# A nanobody against a Vagococcus putative Se/S carrier domain

The surface in question spans a helix, neighbouring strands and loops of a putative Se/S carrier protein-like domain-containing protein from Vagococcus. All structures and binding effects here are computed, not measured.

Target: MNEYYLLSFDSTHQAIKSETLLKGTDYTFRLIPTPGEITAGCGLTLKTEQDVHAIVDFLKERSITWHGLYQVISESGTKVYQEIK

Starting nanobody: QVQLVESGGGLVQAGGSLRLSCTASGYISSDTSYAWYRQAPGKERELVAAIDYDGDTAYADSVKGRFTISRDNTKNTVSLQMDSLKPEDTAVYYCNAEVPPPYTGRIEMFWGQGTQVTVSS

The two are predicted to dock like this:
């Protein structure tokens, strides 16, 4: 399955804090270099293959903000980036 | 106004080590986070490593296990220890500081002028 989610941040501060908070959980994720196809205020973006809404809710409860949320679908070798509102 | 001055760049053979240093002057909030970015000719600037005010760190996958970011808050200095250097690490390295104002959520970003790192084969 070639579907995953990206959460971009306005600052490196918010990205680092997100990683620190999520490391204390069983959520699966990693920080990656921000892809050129999405918008962000910093060079770190969170990538996860699990349902991203659990991660977003967890971060909201802890006053973390982000720049954008995206779903990425890979079909026939082509990636499609779709912003989720 | 924050000013950042990098040092420690240079020419090194593959497998060698360098230590970059960056000293911040001016207003420095206790909530300041630091990062190192690099840019090779013809490529986009990319994050290398970052460290938050609590000492938590993040690294690009390409440098994990080889590079270590650290900070010394008494000297307002952030450092990047670079071990096991590869020719692919050749770039201008930039120090970055993210300084939150006391009453807003908006981060002010400051950049150093950059220091060249060249890794020969």
């Amino acid at each position: 399955m070639n579907e995953y989610y990206l959460l971009s941040f306005d600052s490196t501060h918010q990205a680092i804090k997100s990683e620190t908070l999520l490391k204390g959980t069983d959520y699966t994720f990693r920080l990656i270099p921000t892809p050129g196809e999405i918008t962000a205020g910093c060079g770190l973006t969170l990538k996860t293959e699990q349902d991203v809404h659990a991660i977003v809710d967890f971060l909201k409860e802890r006053s973390i903000t982000w720049h954008g949320l995206y779903q990425v679908i890979s079909e026939s070798g082509t990636k499609v980036y779709q912003e989720i509102k | 106004q924050v000013q950042l001055v990098e040092s420690g760049g240079g020419l090194v053979q593959a497998g060698g080590s360098l230590r970059l240093s960056c000293t911040a002057s001016g207003y420095i909030s206790s909530d300041t986070s630091y990062a190192w970015y690099r840019q090779a000719p013809g490529k986009e600037r990319e994050l290398v490593a970052a460290i938050d005010y609590d000492g938590d760190t993040a690294y690009a996958d390409s440098v994990k296990g080889r590079f270590t970011i650290s900070r010394d808050n008494t000297k307002n200095t952030v450092s990047l220890q670079m071990d096991s250097l590869k020719p692919e690490d050749t770039a201008v390295y930039y120090c970055n500081a993210e300084v939150p104002p006391p009453y807003t959520g908006r981060i002010e970003m400051f950049w150093g002028q950059g220091t060249q790192v060249t890794v020969s084969s």

Residues are numbered sequentially along each chain, without an antibody numbering scheme. Each step changes the baseline, the best binder so far.

## Step 1

Statement: D52→T would impair recognition of the target. True?

Prediction: True, recognition would be impaired. Neither the starting design nor this CDR2 variant docks reliably, so contacts cannot explain the decline.

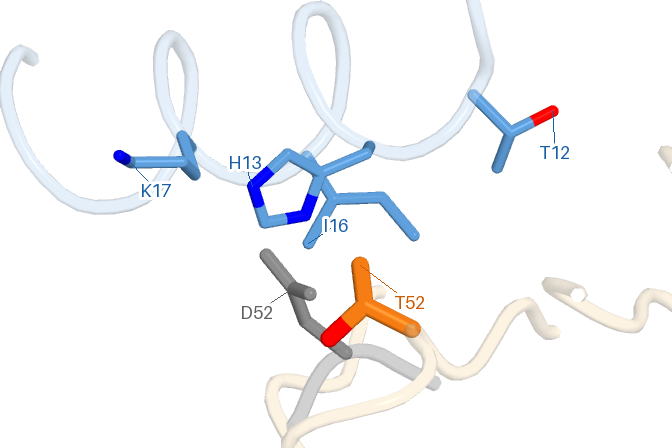
D52→T with target T12, H13, I16 and K17; close-ups show old side chains in gray, new ones in orange and target residues in blue. Throughout, dashed lines are the polar contacts of just the one model drawn; a bond that most other predictions lack is treated as absent in the text.

## Step 2

Is the effect of Y53→S on affinity enhancing, neutral or detrimental?

Prediction: Neutral. The small serine replacing this CDR2 aromatic finds no lasting contact with the target.

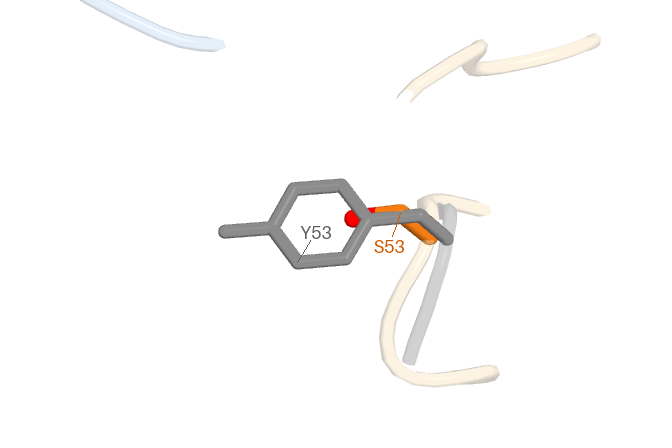
Y53→S, with the old binder laid onto the new pose and no target residue close enough to draw.

## Step 3

If we swap in D31→T, does the binder hold on any differently?

Prediction: Not really. Removing this CDR1 charge leaves the binder's placement uncertain.

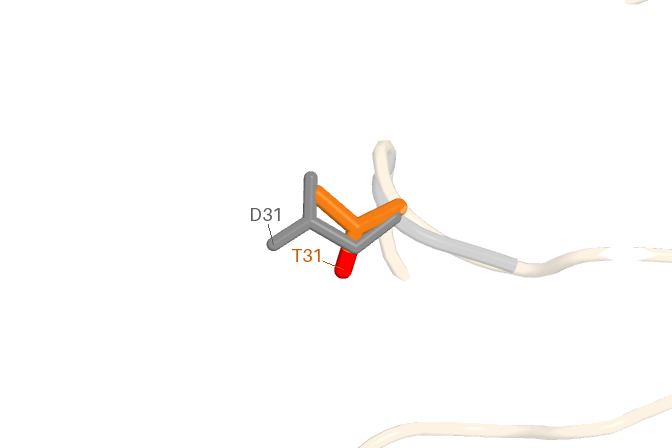
D31→T, with the old binder laid onto the new pose and no target residue within drawing range.

## Step 4

Would I regret ordering A50→Y/T57→I, binding-wise?

Prediction: Probably; binding gets worse. Both changes add bulk to CDR2, but without a dependable pose the cause is unclear.

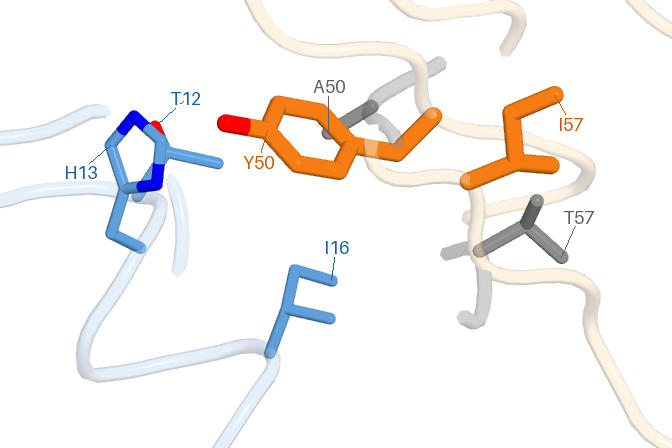
A50→Y/T57→I with target T12, H13 and I16.

## Step 5

How would D54→E/A58→F/I107→Y change the interaction?

Prediction: It would strengthen it, and all three become the baseline. A defined pose emerges. In CDR2, E54 rests against target H13, and F58 covers target I16, L31 and L44, a hydrophobic patch well suited to an aromatic ring. In CDR3, Y107 lies against target D10 and S11. No single change can claim the gain.

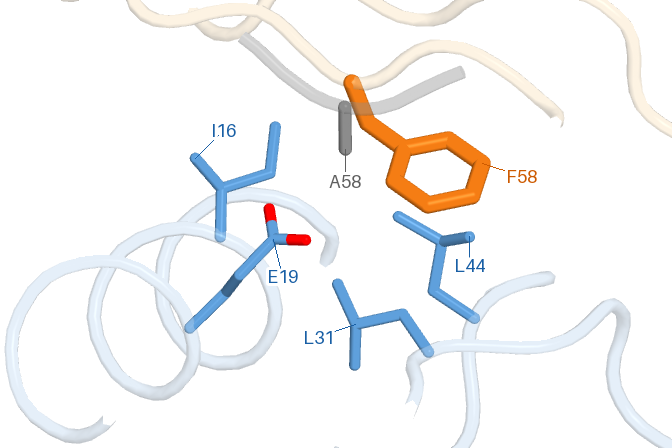
A58→F with target I16, E19, L31 and L44.

## Step 6

Statement: on this baseline, D52→T would impair recognition. True?

Prediction: Not true; recognition would improve, so T52 is kept. Binder D52 hydrogen-bonds to target H13 and presses against it. Threonine gives up that bond but touches both H13 and I16, its methyl group plausibly suiting the isoleucine. Binder E54 gains a hydrogen bond to H13, and binder E98 one to target S11. The same change hurts in step 1, so its value appears to depend on the surrounding interface.

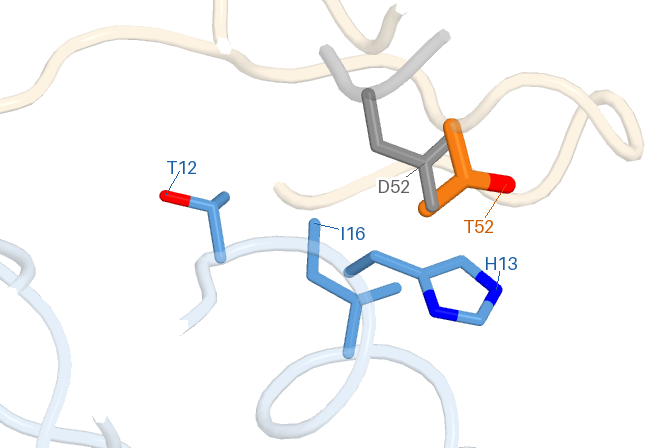
D52→T with target T12, H13 and I16.

## Step 7

Classify D31→I: enhancing, neutral or detrimental to affinity?

Prediction: Enhancing, and I31 joins the baseline. Neither residue steadily touches the target, but binder T32 now meets target H13, and binder Y107 regains target D10. The benefit may be indirect, perhaps through the shape of CDR1.

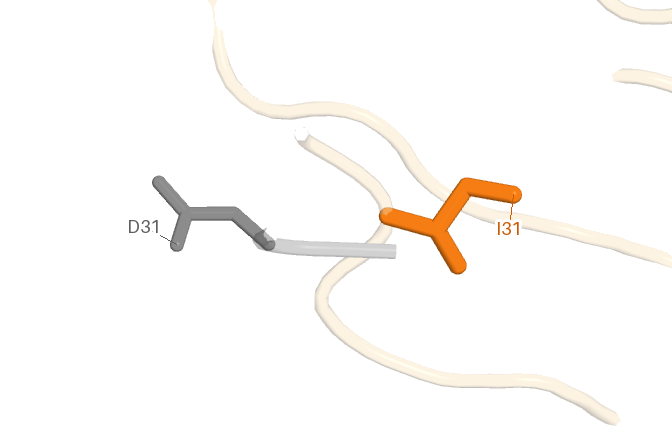
D31→I, with no target residue near enough to draw.

## Step 8

With E54→G/D56→L, does the binder hold on any differently?

Prediction: Yes, it loses much of its hold. Glycine forfeits E54's packing and hydrogen bond with target H13. Leucine lies against target I16 and T20 but cannot make D56's hydrogen bond to T20. The added nonpolar contact seems a poor trade for two polar links, though the changes are not tested separately.

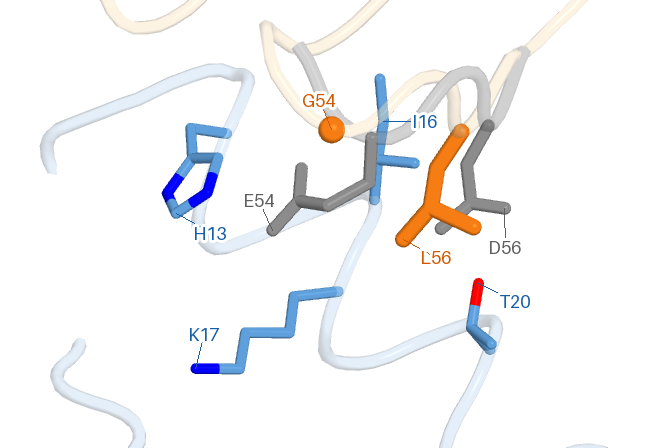
E54→G/D56→L with target H13, I16, K17 and T20.

## Step 9

Would I regret ordering S33→V/E98→D/M109→E?

Prediction: Probably; binding gets far worse. In CDR3, E98 hydrogen-bonds to target S11 and T12 and to the backbone of T12 and H13. The shorter aspartate only grazes T12 and H13, suggesting that reach matters as well as charge.

Valine at 33 adds target T12 to serine's H13 contact, while E109 loses methionine's faint contact with target D10, G41 and C42. Binder Y37 also loses its hydrogen bond to the target G43 backbone. The blame may be shared.

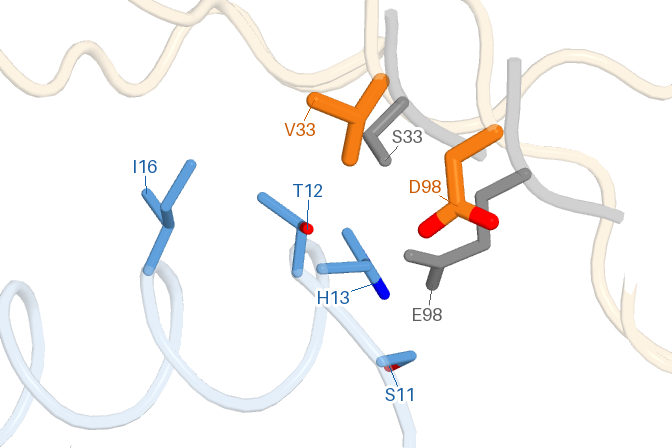
S33→V/E98→D with target S11, T12, H13 and I16.

## Step 10

How would A50→L/M109→A change the interaction?

Prediction: It would weaken it greatly. Binder A50 just brushes target T12 and I16, whereas leucine presses on T12. Alanine at 109 loses methionine's light contacts, and the binder adopts a different pose. Crowding at 50 is a possible cause, but is not isolated.

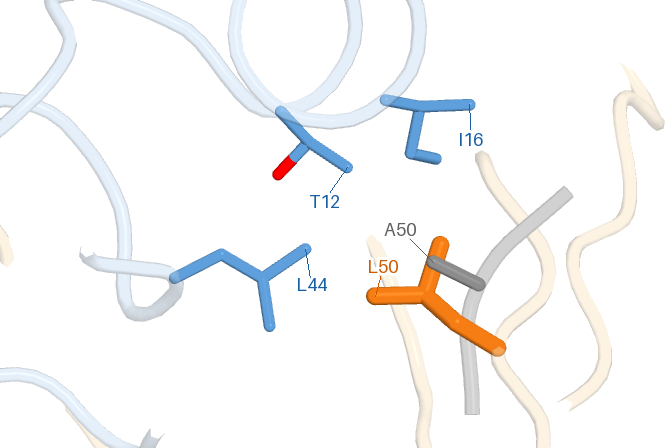
A50→L with target T12, I16 and L44.

## Step 11

Statement: S33→L/E98→R/Y107→D would impair recognition. True?

Prediction: True, and severely; no reliable pose remains. The baseline uses S33 against target H13, E98 for its hydrogen bonds, and Y107 against target D10 and S11. Arginine cannot accept those bonds, aspartate may repel D10, and leucine may crowd H13. Any of these could contribute.

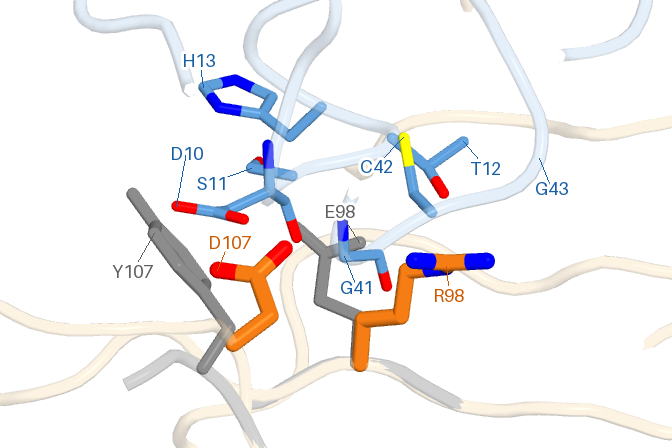
E98→R/Y107→D laid onto the earlier design's pose, with target D10, S11, T12, H13, G41, C42 and G43.

## Step 12

Is S33→A/P101→R enhancing, neutral or detrimental to affinity?

Prediction: Enhancing; both are carried forward. Alanine touches target T12 as well as the H13 that serine meets, and binder framework residues Y37 and L47 settle against target G43. Position 101, in CDR3, makes no lasting contact before or after. A snugger fit at 33 is plausible, but valine also reaches T12 in step 9, and arginine could act indirectly.

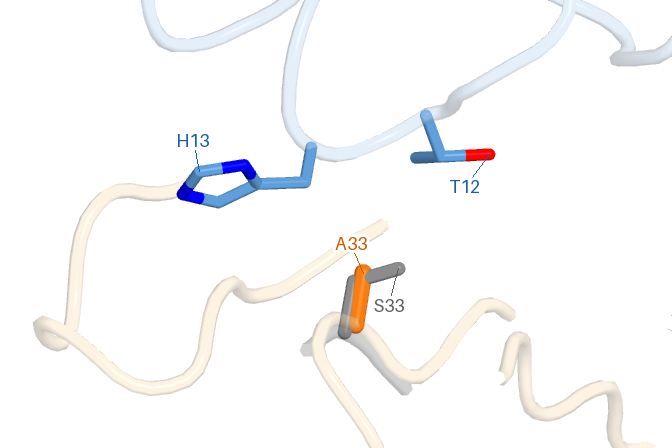
S33→A with target T12 and H13.

## Step 13

If we now swap in Y53→S, does the binder hold on any differently?

Prediction: Not really; about the same as before. Tyrosine leans on target H13, which serine hardly reaches, so the ring's contact appears dispensable. The baseline keeps Y53.

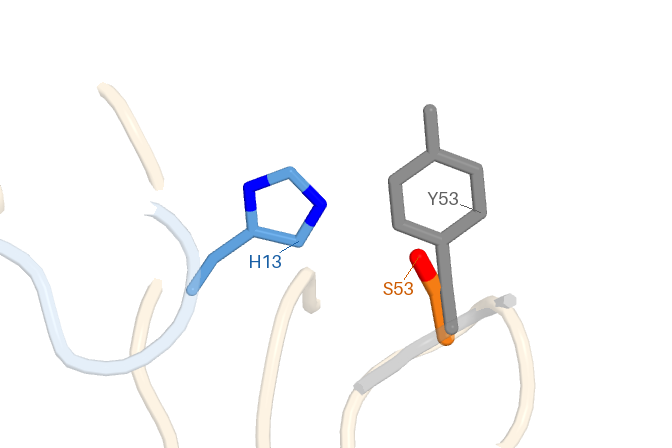
Y53→S with target H13.

## Step 14

Would I regret ordering E54→Q?

Prediction: Probably; binding gets worse. Both side chains hydrogen-bond to target H13, so the contacts alone do not explain the loss. A charged carboxylate may be a better partner for histidine than a neutral amide.

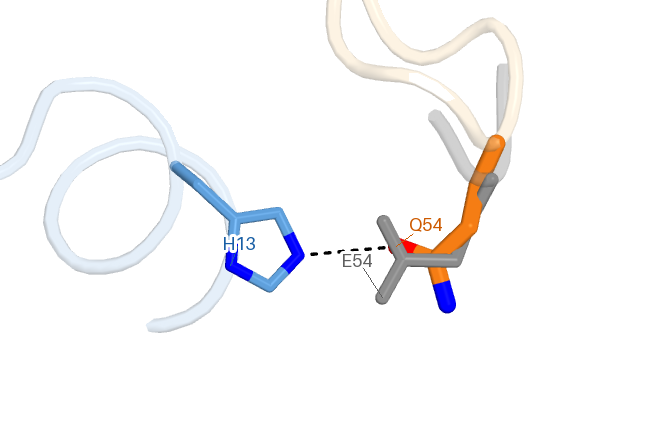
E54→Q with target H13.

## Step 15

How would T57→K change the interaction?

Prediction: It likely wouldn't change it. Both CDR2 residues only skim target E19, and lysine forms no salt bridge despite its opposite charge. T57 stays.

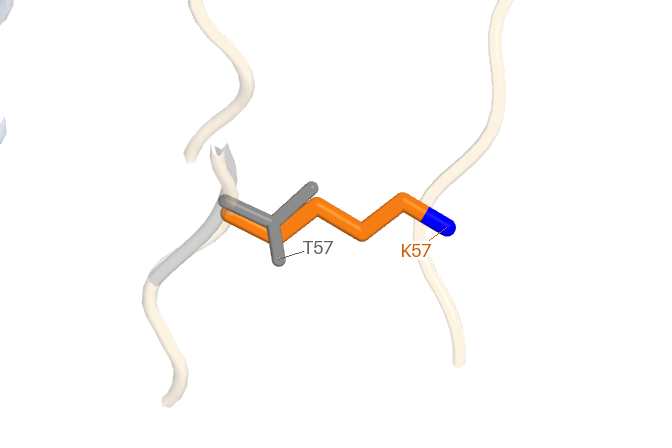
T57→K, with no target residue close enough to draw.

## Step 16

Statement: T32→A/A50→L/F58→L would impair recognition. True?

Prediction: True, by a wide margin, and the pose changes. Alanine loses T32's contact with target H13. L50 pushes against target T12 and L44, where A50 only brushes T12 and I16. L58 meets target E19 and L31, giving up phenylalanine's contacts with I16 and L44. As in step 10, leucine at 50 accompanies a shifted pose, which suggests crowding without proving it.

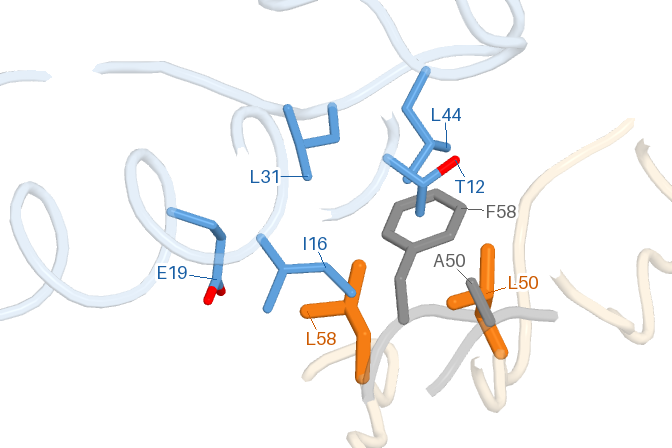
A50→L/F58→L with target T12, I16, E19, L31 and L44.

## What the target wants from a binder

The best design comes from step 12 and carries D31→I/S33→A/D52→T/D54→E/A58→F/P101→R/I107→Y. It has a confidently modelled interface and is predicted to bind far better than the start.

Final nanobody: QVQLVESGGGLVQAGGSLRLSCTASGYISSITAYAWYRQAPGKERELVAAITYEGDTFYADSVKGRFTISRDNTKNTVSLQMDSLKPEDTAVYYCNAEVPRPYTGRYEMFWGQGTQVTVSS

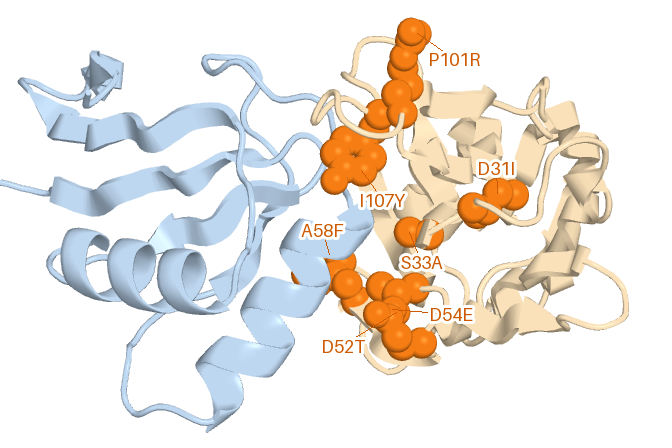
The final complex, with the target pale blue, the binder pale orange and side chains that differ from the start as orange spheres.

The predictions favor surrounding target H13 with compact binder residues, T32, A33 and T52, and offering it a glutamate at 54. A second glutamate, at 98, has the reach to hydrogen-bond with target S11, T12 and the nearby backbone. Phenylalanine at 58 covers the target's hydrophobic I16, L31 and L44, while tyrosine at 107 lies against target D10 and S11.

Further support comes from binder Y37 bonding to the target G43 backbone, binder L47 against target G43 and L44, binder M109 against target C42, and a salt bridge from binder D61 to target R30. Isoleucine is favored at binder position 31 without touching the target, while 53 and 57 tolerate the substitutions tried.

The predictions argue against neutralizing binder E54. From combined changes, and so less certainly, they also discourage enlarging A50, shortening E98 or reversing its charge, shrinking F58, and replacing D56, Y107 or M109.